The surface that the binder covers is a patch of beta strands and adjoining loops, where aromatic side chains lie among acidic and basic ones. It belongs to the 1,4-alpha-glucan branching enzyme of Halorubellus, and the sequence used here may represent just one domain of that protein.

Target sequence: MSRTVLPSGGQGDATTNHEAIRRWAAARDATPARAGPNAEGVLRFTFPDTDRFAAITWSEFFATFERERLAFVYEPTDDASRFYKFVDRDAV

The binder is a nanobody of 113 residues, with three variable loops, CDR1, CDR2 and CDR3.

Starting sequence: QVQLQESGGGLVQAGGSLRLSCAASGNILSDYIIGWYRQAPGKEREFVAAINDEGSTKYADSVKGRFTISRDNAKNTVYLQMNSLKPEDTAVYYCASLFERYWGQGTQVTVSS

Modelled complex:
Amino acid sequence: MSRTVLPSGGQGDATTNHEAIRRWAAARDATPARAGPNAEGVLRFTFPDTDRFAAITWSEFFATFERERLAFVYEPTDDASRFYKFVDRDAV
Amino acid sequence: QVQLQESGGGLVQAGGSLRLSCAASGNILSDYIIGWYRQAPGKEREFVAAINDEGSTKYADSVKGRFTISRDNAKNTVYLQMNSLKPEDTAVYYCASLFERYWGQGTQVTVSS
Repeated sequence: MSRTVLPSGGQGDATTNHEAIRRWAAARDATPARAGPNAEGVLRFTFPDTDRFAAITWSEFFATFERERLAFVYEPTDDASRFYKFVDRDAV
Repeated sequence: QVQLQESGGGLVQAGGSLRLSCAASGNILSDYIIGWYRQAPGKEREFVAAINDEGSTKYADSVKGRFTISRDNAKNTVYLQMNSLKPEDTAVYYCASLFERYWGQGTQVTVSS
């Protein structure tokens, strides 16, 4: 069975908790977003120095997150890390 | 699923350079966060560098300023440019997809003094 590989060589943490995801984003000044110029629905975050994705509301973000049954994978020991991934909830 | 294959390792004198490649098959590499790790004889595997899908990079302190990670999505390949190599850089280097735990088989880098 596979676990997420962290840059430090440990396992990544996964969460479905909406407040935890908001806190992660707030710590990094990140805003919820979607990938692609046509808003094709893949969830992302936009950071202050990278404006590559279309901003969406947290309401839209979490509606998609729950509809597609996603989990948020992140680096638990690095408060500045921008390394994250959305995966199938069943894969964690 | 993605399969990863490292190449570009070899023997080089201290102060020299090598470029490692991590080629992906199966899935498009641009959707993955790719990292390089290394393991020297008798030591634990350690982090070297990573690049995310936005192009942001992260480096271990021991290689910062000497190594550069980059990505060529057209070739579905991630590179590790290693400059100013030192004997302590001698190791087997592995690429891995962060968070999904796909690992390559490794490529040997040997830096002679």

Numbering runs sequentially along each chain and follows no antibody scheme. All structures and changes in binding described here are computed predictions, with no laboratory measurement behind them. Each design is made from the best one so far, the current lead, and its mutations are carried forward only if it displaces that lead.

E54H, in the binder's CDR2, is predicted to bind more weakly than the starting design. It exchanges a negative carboxylate for a mostly neutral imidazole ring. Neither nanobody can be placed reliably on the target, so there are no contacts to explain the difference.

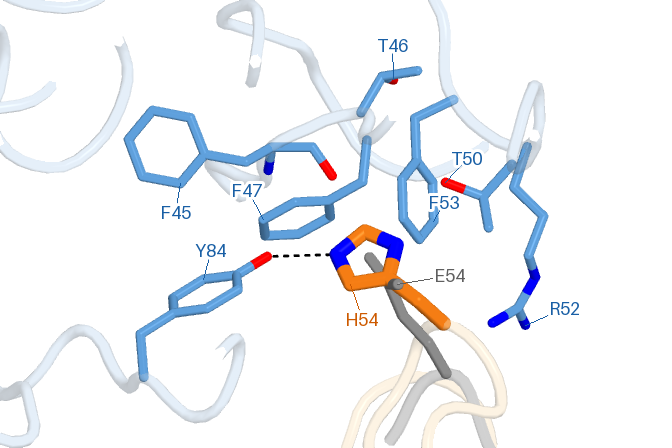
E54H near target F45, R52 and F53, with the old side chain in gray, the new one in orange and target residues in blue. Only one of the repeated predictions is pictured each time, with dashes for its possible hydrogen bonds; the text follows the consensus of the predictions, so the two can differ.

K58R, further along CDR2, makes predicted binding stronger and becomes the current lead. The nanobody now takes up a definite position, with its R58 forming salt bridges to target E75 and D78 and resting against target F83. Arginine's broad, flat guanidinium group plausibly suits a spot where carboxylates adjoin an aromatic ring.

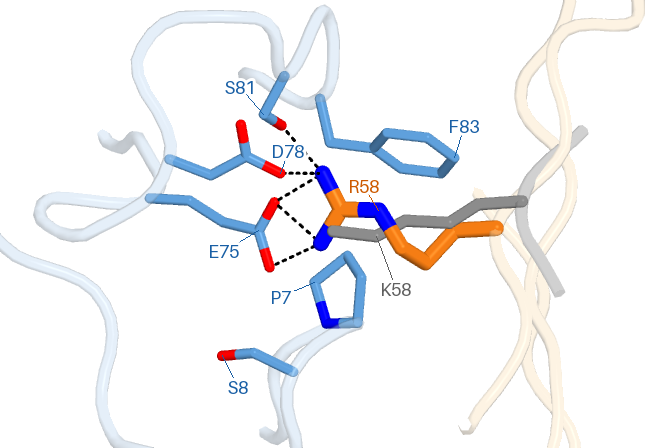
K58R beside target E75, D78, S81 and F83.

With R101N in CDR3, predicted binding is weaker. Binder R101 has no persistent partner on the target, yet the asparagine variant loses the lead's defined placement. The contacts do not explain this, although an effect on loop shape or overall charge is possible.

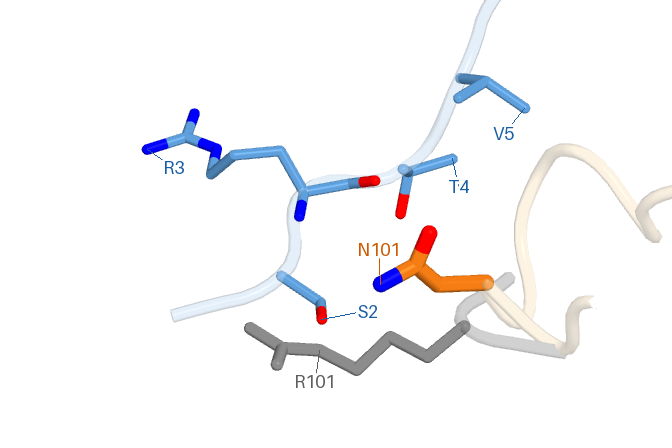
R101N laid onto the earlier design's pose, near target residues S2 to V5.

The pair D53Y/R101Q is predicted to bind much more weakly. In the current lead, D53 of CDR2 makes a salt bridge with target R44, which a bulky, neutral tyrosine cannot reproduce. The variant has no reliable docking position. Loss of the charge pair is a reasonable suspect, but its effect cannot be separated from that of the glutamine at binder position 101.

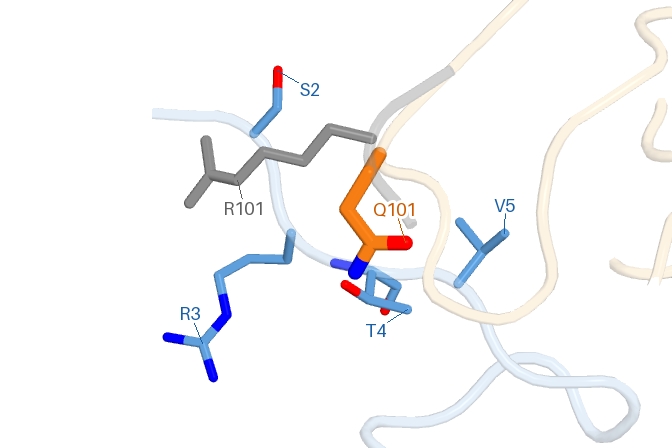
R101Q laid onto the earlier design's pose, with target S2, R3, T4 and V5.

R58Q weakens predicted binding. Glutamine is long and polar, but it lacks the charge with which binder R58 engages target E75 and D78, and the arrangement of the complex becomes uncertain. This suggests that hydrogen bonding alone is a poor substitute for a cation beside these acids.

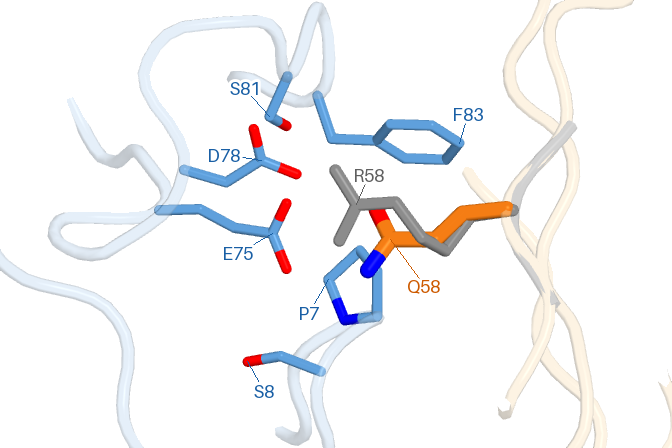
R58Q laid onto the earlier design's pose, near target E75, D78 and F83.

L98Y, in CDR3, is predicted to bind much more tightly, and K58R/L98Y becomes the current lead. The leucine lies against target P7, whereas the tyrosine hydrogen-bonds to target E75 and presses against both E75 and F83. A ring tipped with a hydroxyl seems well matched to these aromatic and acidic neighbors. The nanobody also shifts, so that its F47 leaves target P7 and its F99 gains contact with target Y74 and E75. The benefit may come from this reseating as well as from the tyrosine's own interactions.

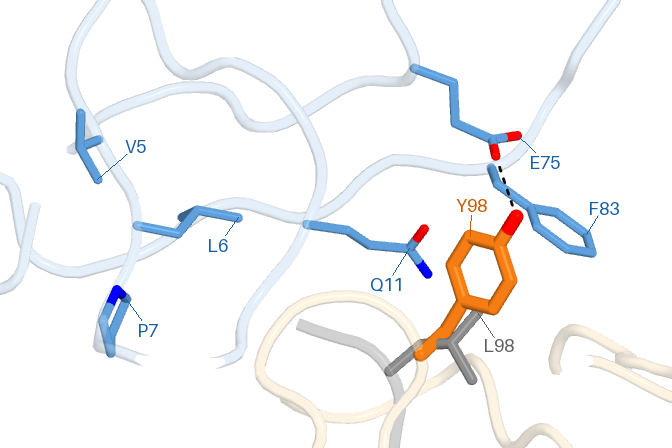
L98Y among target P7, E75 and F83.

With D53N, predicted binding is much weaker. Binder D53 forms a salt bridge to target R44 and a backbone hydrogen bond with target R52, while the asparagine variant finds no dependable placement. Because asparagine keeps nearly the size and shape of aspartate, the comparison points to the negative charge as the important property.

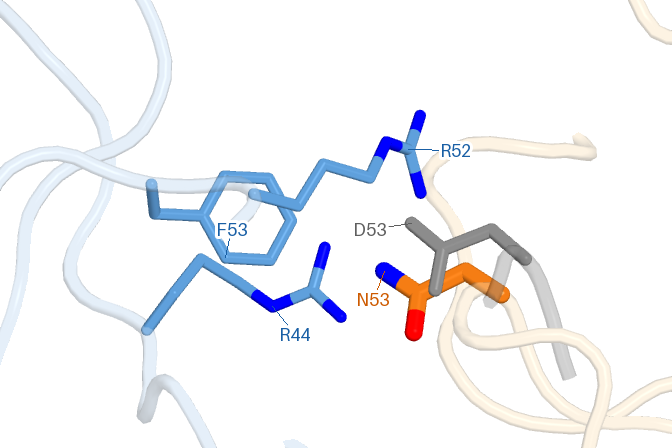
D53N laid onto the earlier design's pose, beside target R44, R52 and F53.

F99I, in CDR3, is predicted to bind far more weakly. Binder F99 nestles among target L6, G12, V73, Y74, E75, F83, Y84 and K85, and its backbone hydrogen-bonds to that of target Q11. With isoleucine, the complex is no longer well defined. Hydrophobicity alone appears insufficient, probably because a short, branched side chain cannot fill the space of a flat ring.

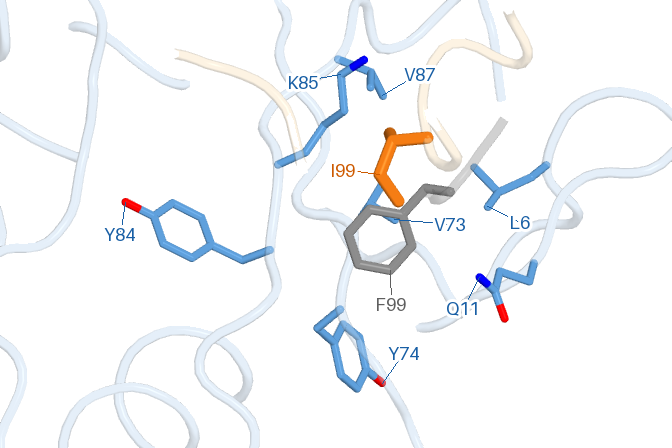
F99I laid onto the earlier design's pose, among target L6, V73, Y74, Y84 and K85.

The CDR2 pair S56V/R58K gives stronger predicted binding and becomes the current lead, with Y98 retained. Binder S56 only grazes target R82 and F83, whereas valine sits firmly against both. The restored lysine at 58 keeps the salt bridges to target E75 and D78 and the contact with F83, but gives up arginine's hydrogen bond to target S81. Binder E100 also loses its packing against target K85. The added nonpolar surface at 56 may outweigh these losses, though neither mutation is tested alone in this setting. Arginine at 58 appears dispensable once V56 and Y98 are present.

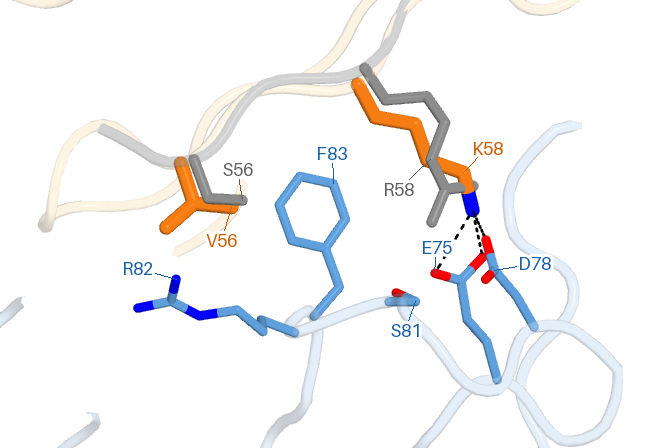
S56V/R58K with target E75, D78, S81, R82 and F83.

S30E, in CDR1, leaves predicted binding essentially unchanged and is not kept. Neither serine nor glutamate makes lasting contact with the target, so the added charge presumably faces solvent.

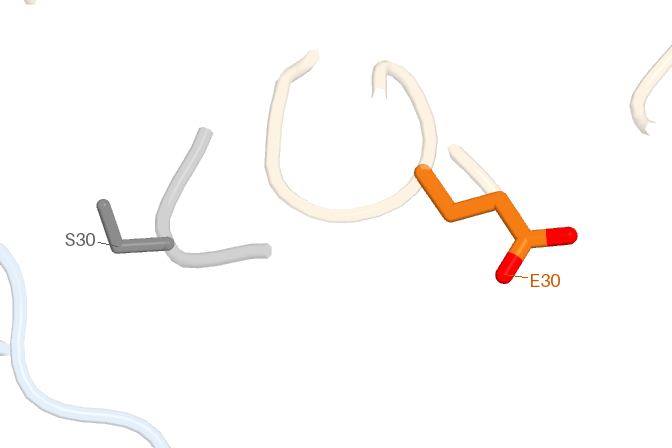
S30E with the old binder laid onto the new pose and no target residue close enough to draw.

F99M is predicted to bind much more weakly. Methionine keeps the phenylalanine's contacts with target V73 and Y74 but loses those with G12, E75, F83, Y84 and K85. The nanobody moves, bringing its Y32 against target K85 and its Y37 and W103 against target L6. These new contacts apparently do not make up for a slender, flexible chain filling only part of the ring's pocket.

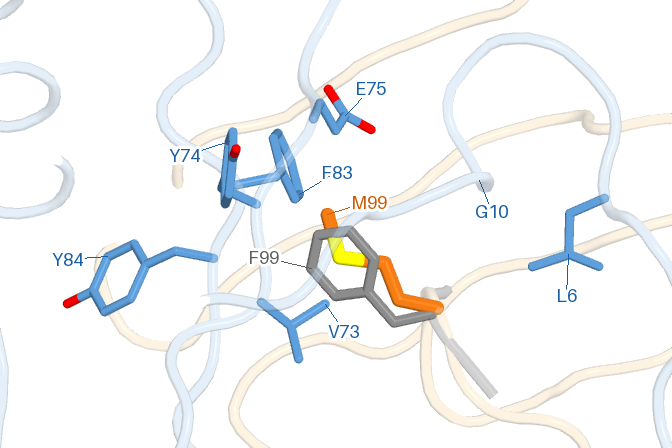
F99M near target L6, V73, Y74, F83 and Y84.

In CDR1, D31Y makes predicted binding much weaker. Binder D31 merely brushes target K85, and the tyrosine finds no regular partner, although binder Y32 now leans on K85. Such small contact changes hardly account for so large an effect. One possibility is that the aspartate attracts the lysine's positive charge from a distance.

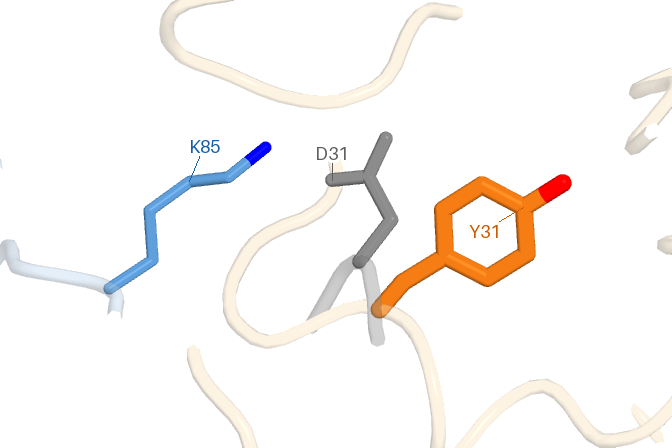
D31Y near target K85.

A50V/V56Q, both in CDR2, is predicted to bind more weakly. Valine at binder position 50 touches target F83 just as alanine does, while glutamine at 56 keeps contact with target R82 but loses F83. Poorer coverage of that ring would fit the result, as would crowding at 50, and the paired mutations leave the cause open.

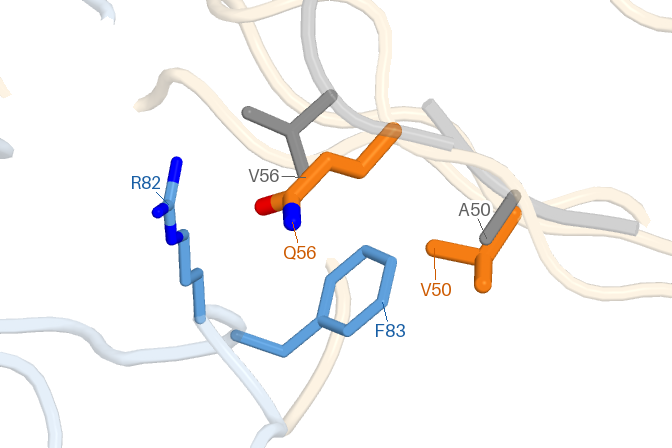
A50V/V56Q beside target R82 and F83.

With F99Y, predicted binding is much weaker. The tyrosine retains contact with target V73 and K85 and reaches L6, but loses the phenylalanine's contacts with G12, Y74, E75, F83 and Y84. The salt bridge from binder E54 to target R44 also disappears. The site seems to have little room, or no good partner, for an added hydroxyl, even though tyrosine is favored just one position earlier in the loop.

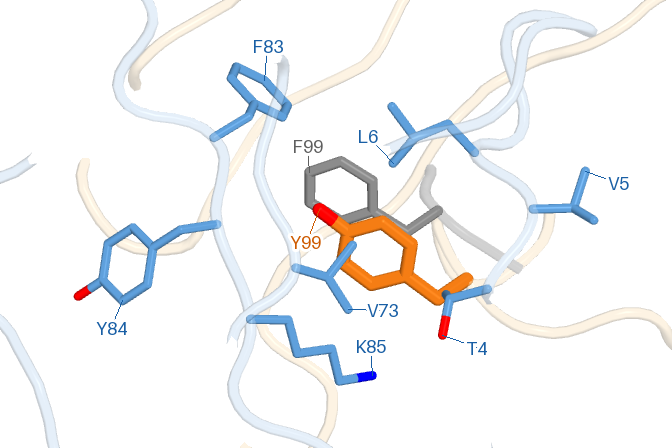
F99Y among target L6, V73, F83, Y84 and K85.

A50M is predicted to bind far more weakly. The methyl group of binder A50 lies directly against target F83, and with methionine no convincing complex emerges. The longer side chain probably takes up room that the target's ring needs.

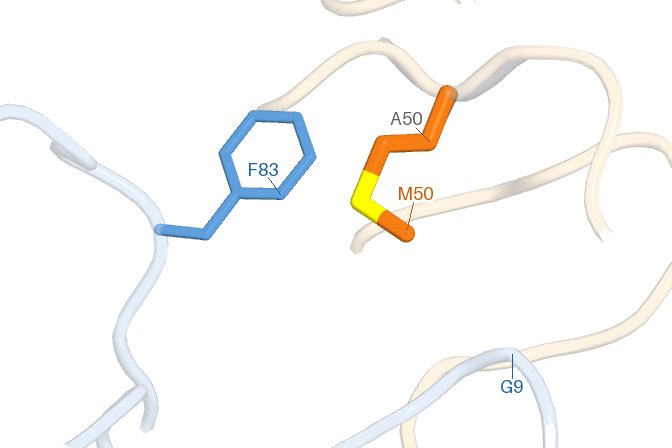
A50M laid onto the earlier design's pose, near target G9 and F83.

For D53N/F99L, predicted binding is much weaker. The design removes both the charge that pairs with target R44 and the ring that lies among target V73, Y74 and Y84, and its placement is uncertain. D53N alone is very costly in an earlier lead, so this result says little about leucine itself.

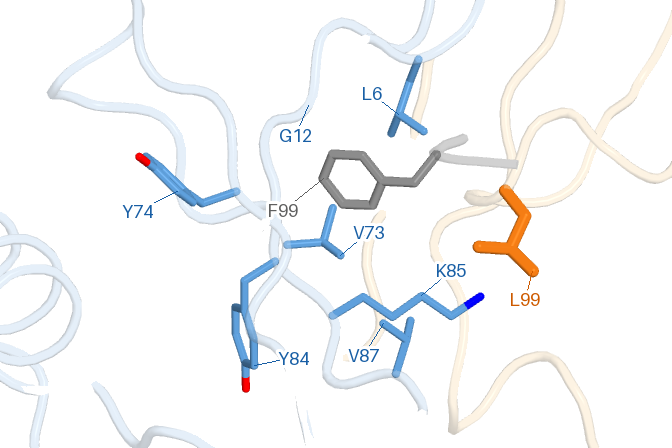
F99L laid onto the earlier design's pose, among target G12, V73, Y74, Y84 and K85.

F99P is predicted to bind far more weakly, and the nanobody has no settled position on the target. Proline offers little of the surface that phenylalanine presents to the pocket. It also restricts the backbone, so a change in the shape of CDR3 may add to the loss.

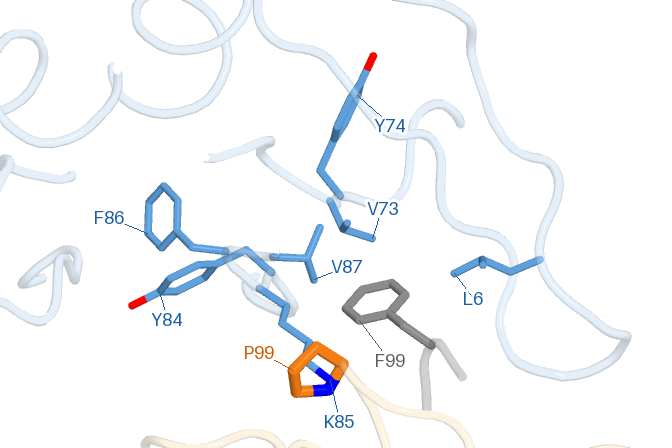
F99P laid onto the earlier design's pose, near target V73, Y74, Y84 and K85.

N52L, in CDR2, gives much weaker predicted binding. Binder N52 rests against target F83, and although leucine might seem a natural partner for that ring, the variant cannot be docked with any certainty. The contact alone does not explain this. Asparagine's smaller, planar amide may fit better or help hold the loop in shape.

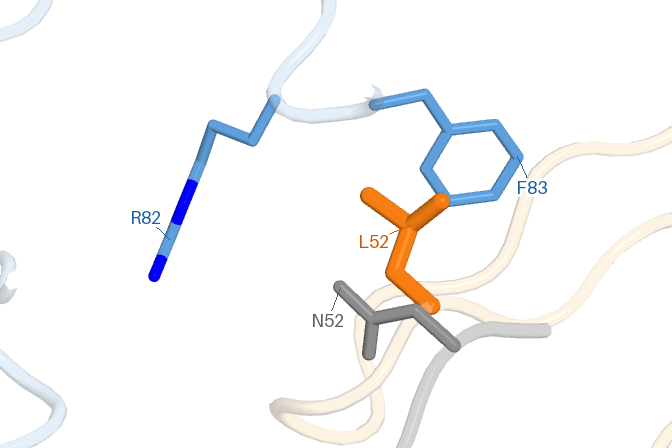
N52L laid onto the earlier design's pose, beside target R82 and F83.

The best design overall is S56V/L98Y, with position 58 back to its original lysine. It is predicted to bind much more tightly than the starting nanobody, and its interface is modelled with moderate confidence.

Final sequence: QVQLQESGGGLVQAGGSLRLSCAASGNILSDYIIGWYRQAPGKEREFVAAINDEGVTKYADSVKGRFTISRDNAKNTVYLQMNSLKPEDTAVYYCASYFERYWGQGTQVTVSS

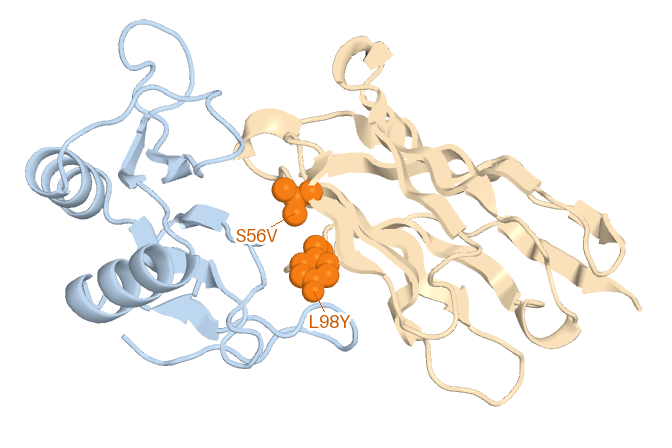
The whole final complex, with the target in pale blue, the binder in pale orange and the side chains from S56V/L98Y as orange spheres.

Against this target, the predictions favor a binder that surrounds target F83 and places a ring of its own in the pocket beside it. Binder I33, A50, N52, V56, K58, Y98 and F99 all touch that target residue. Position 99 calls for phenylalanine, set among target V73, Y74, Y84 and K85, and position 98 for a tyrosine that can hydrogen-bond to target E75. In CDR2, the preferred side chains are a small one at 50, asparagine at 52 and a compact nonpolar one at 56, though the evidence for valine comes only from paired mutations.

Around this core, the predictions favor complementary charges: binder D53 and E54 facing target R44, a lysine or arginine at 58 facing target E75 and D78, and binder E100 facing target K85. Position 30 tolerates an acid without benefit, while D31 and R101 are best kept despite making little or no contact. The changes to avoid are neutralizing 53 or 58, adding bulk at 50 or 52, and replacing F99, even with a residue as similar as tyrosine.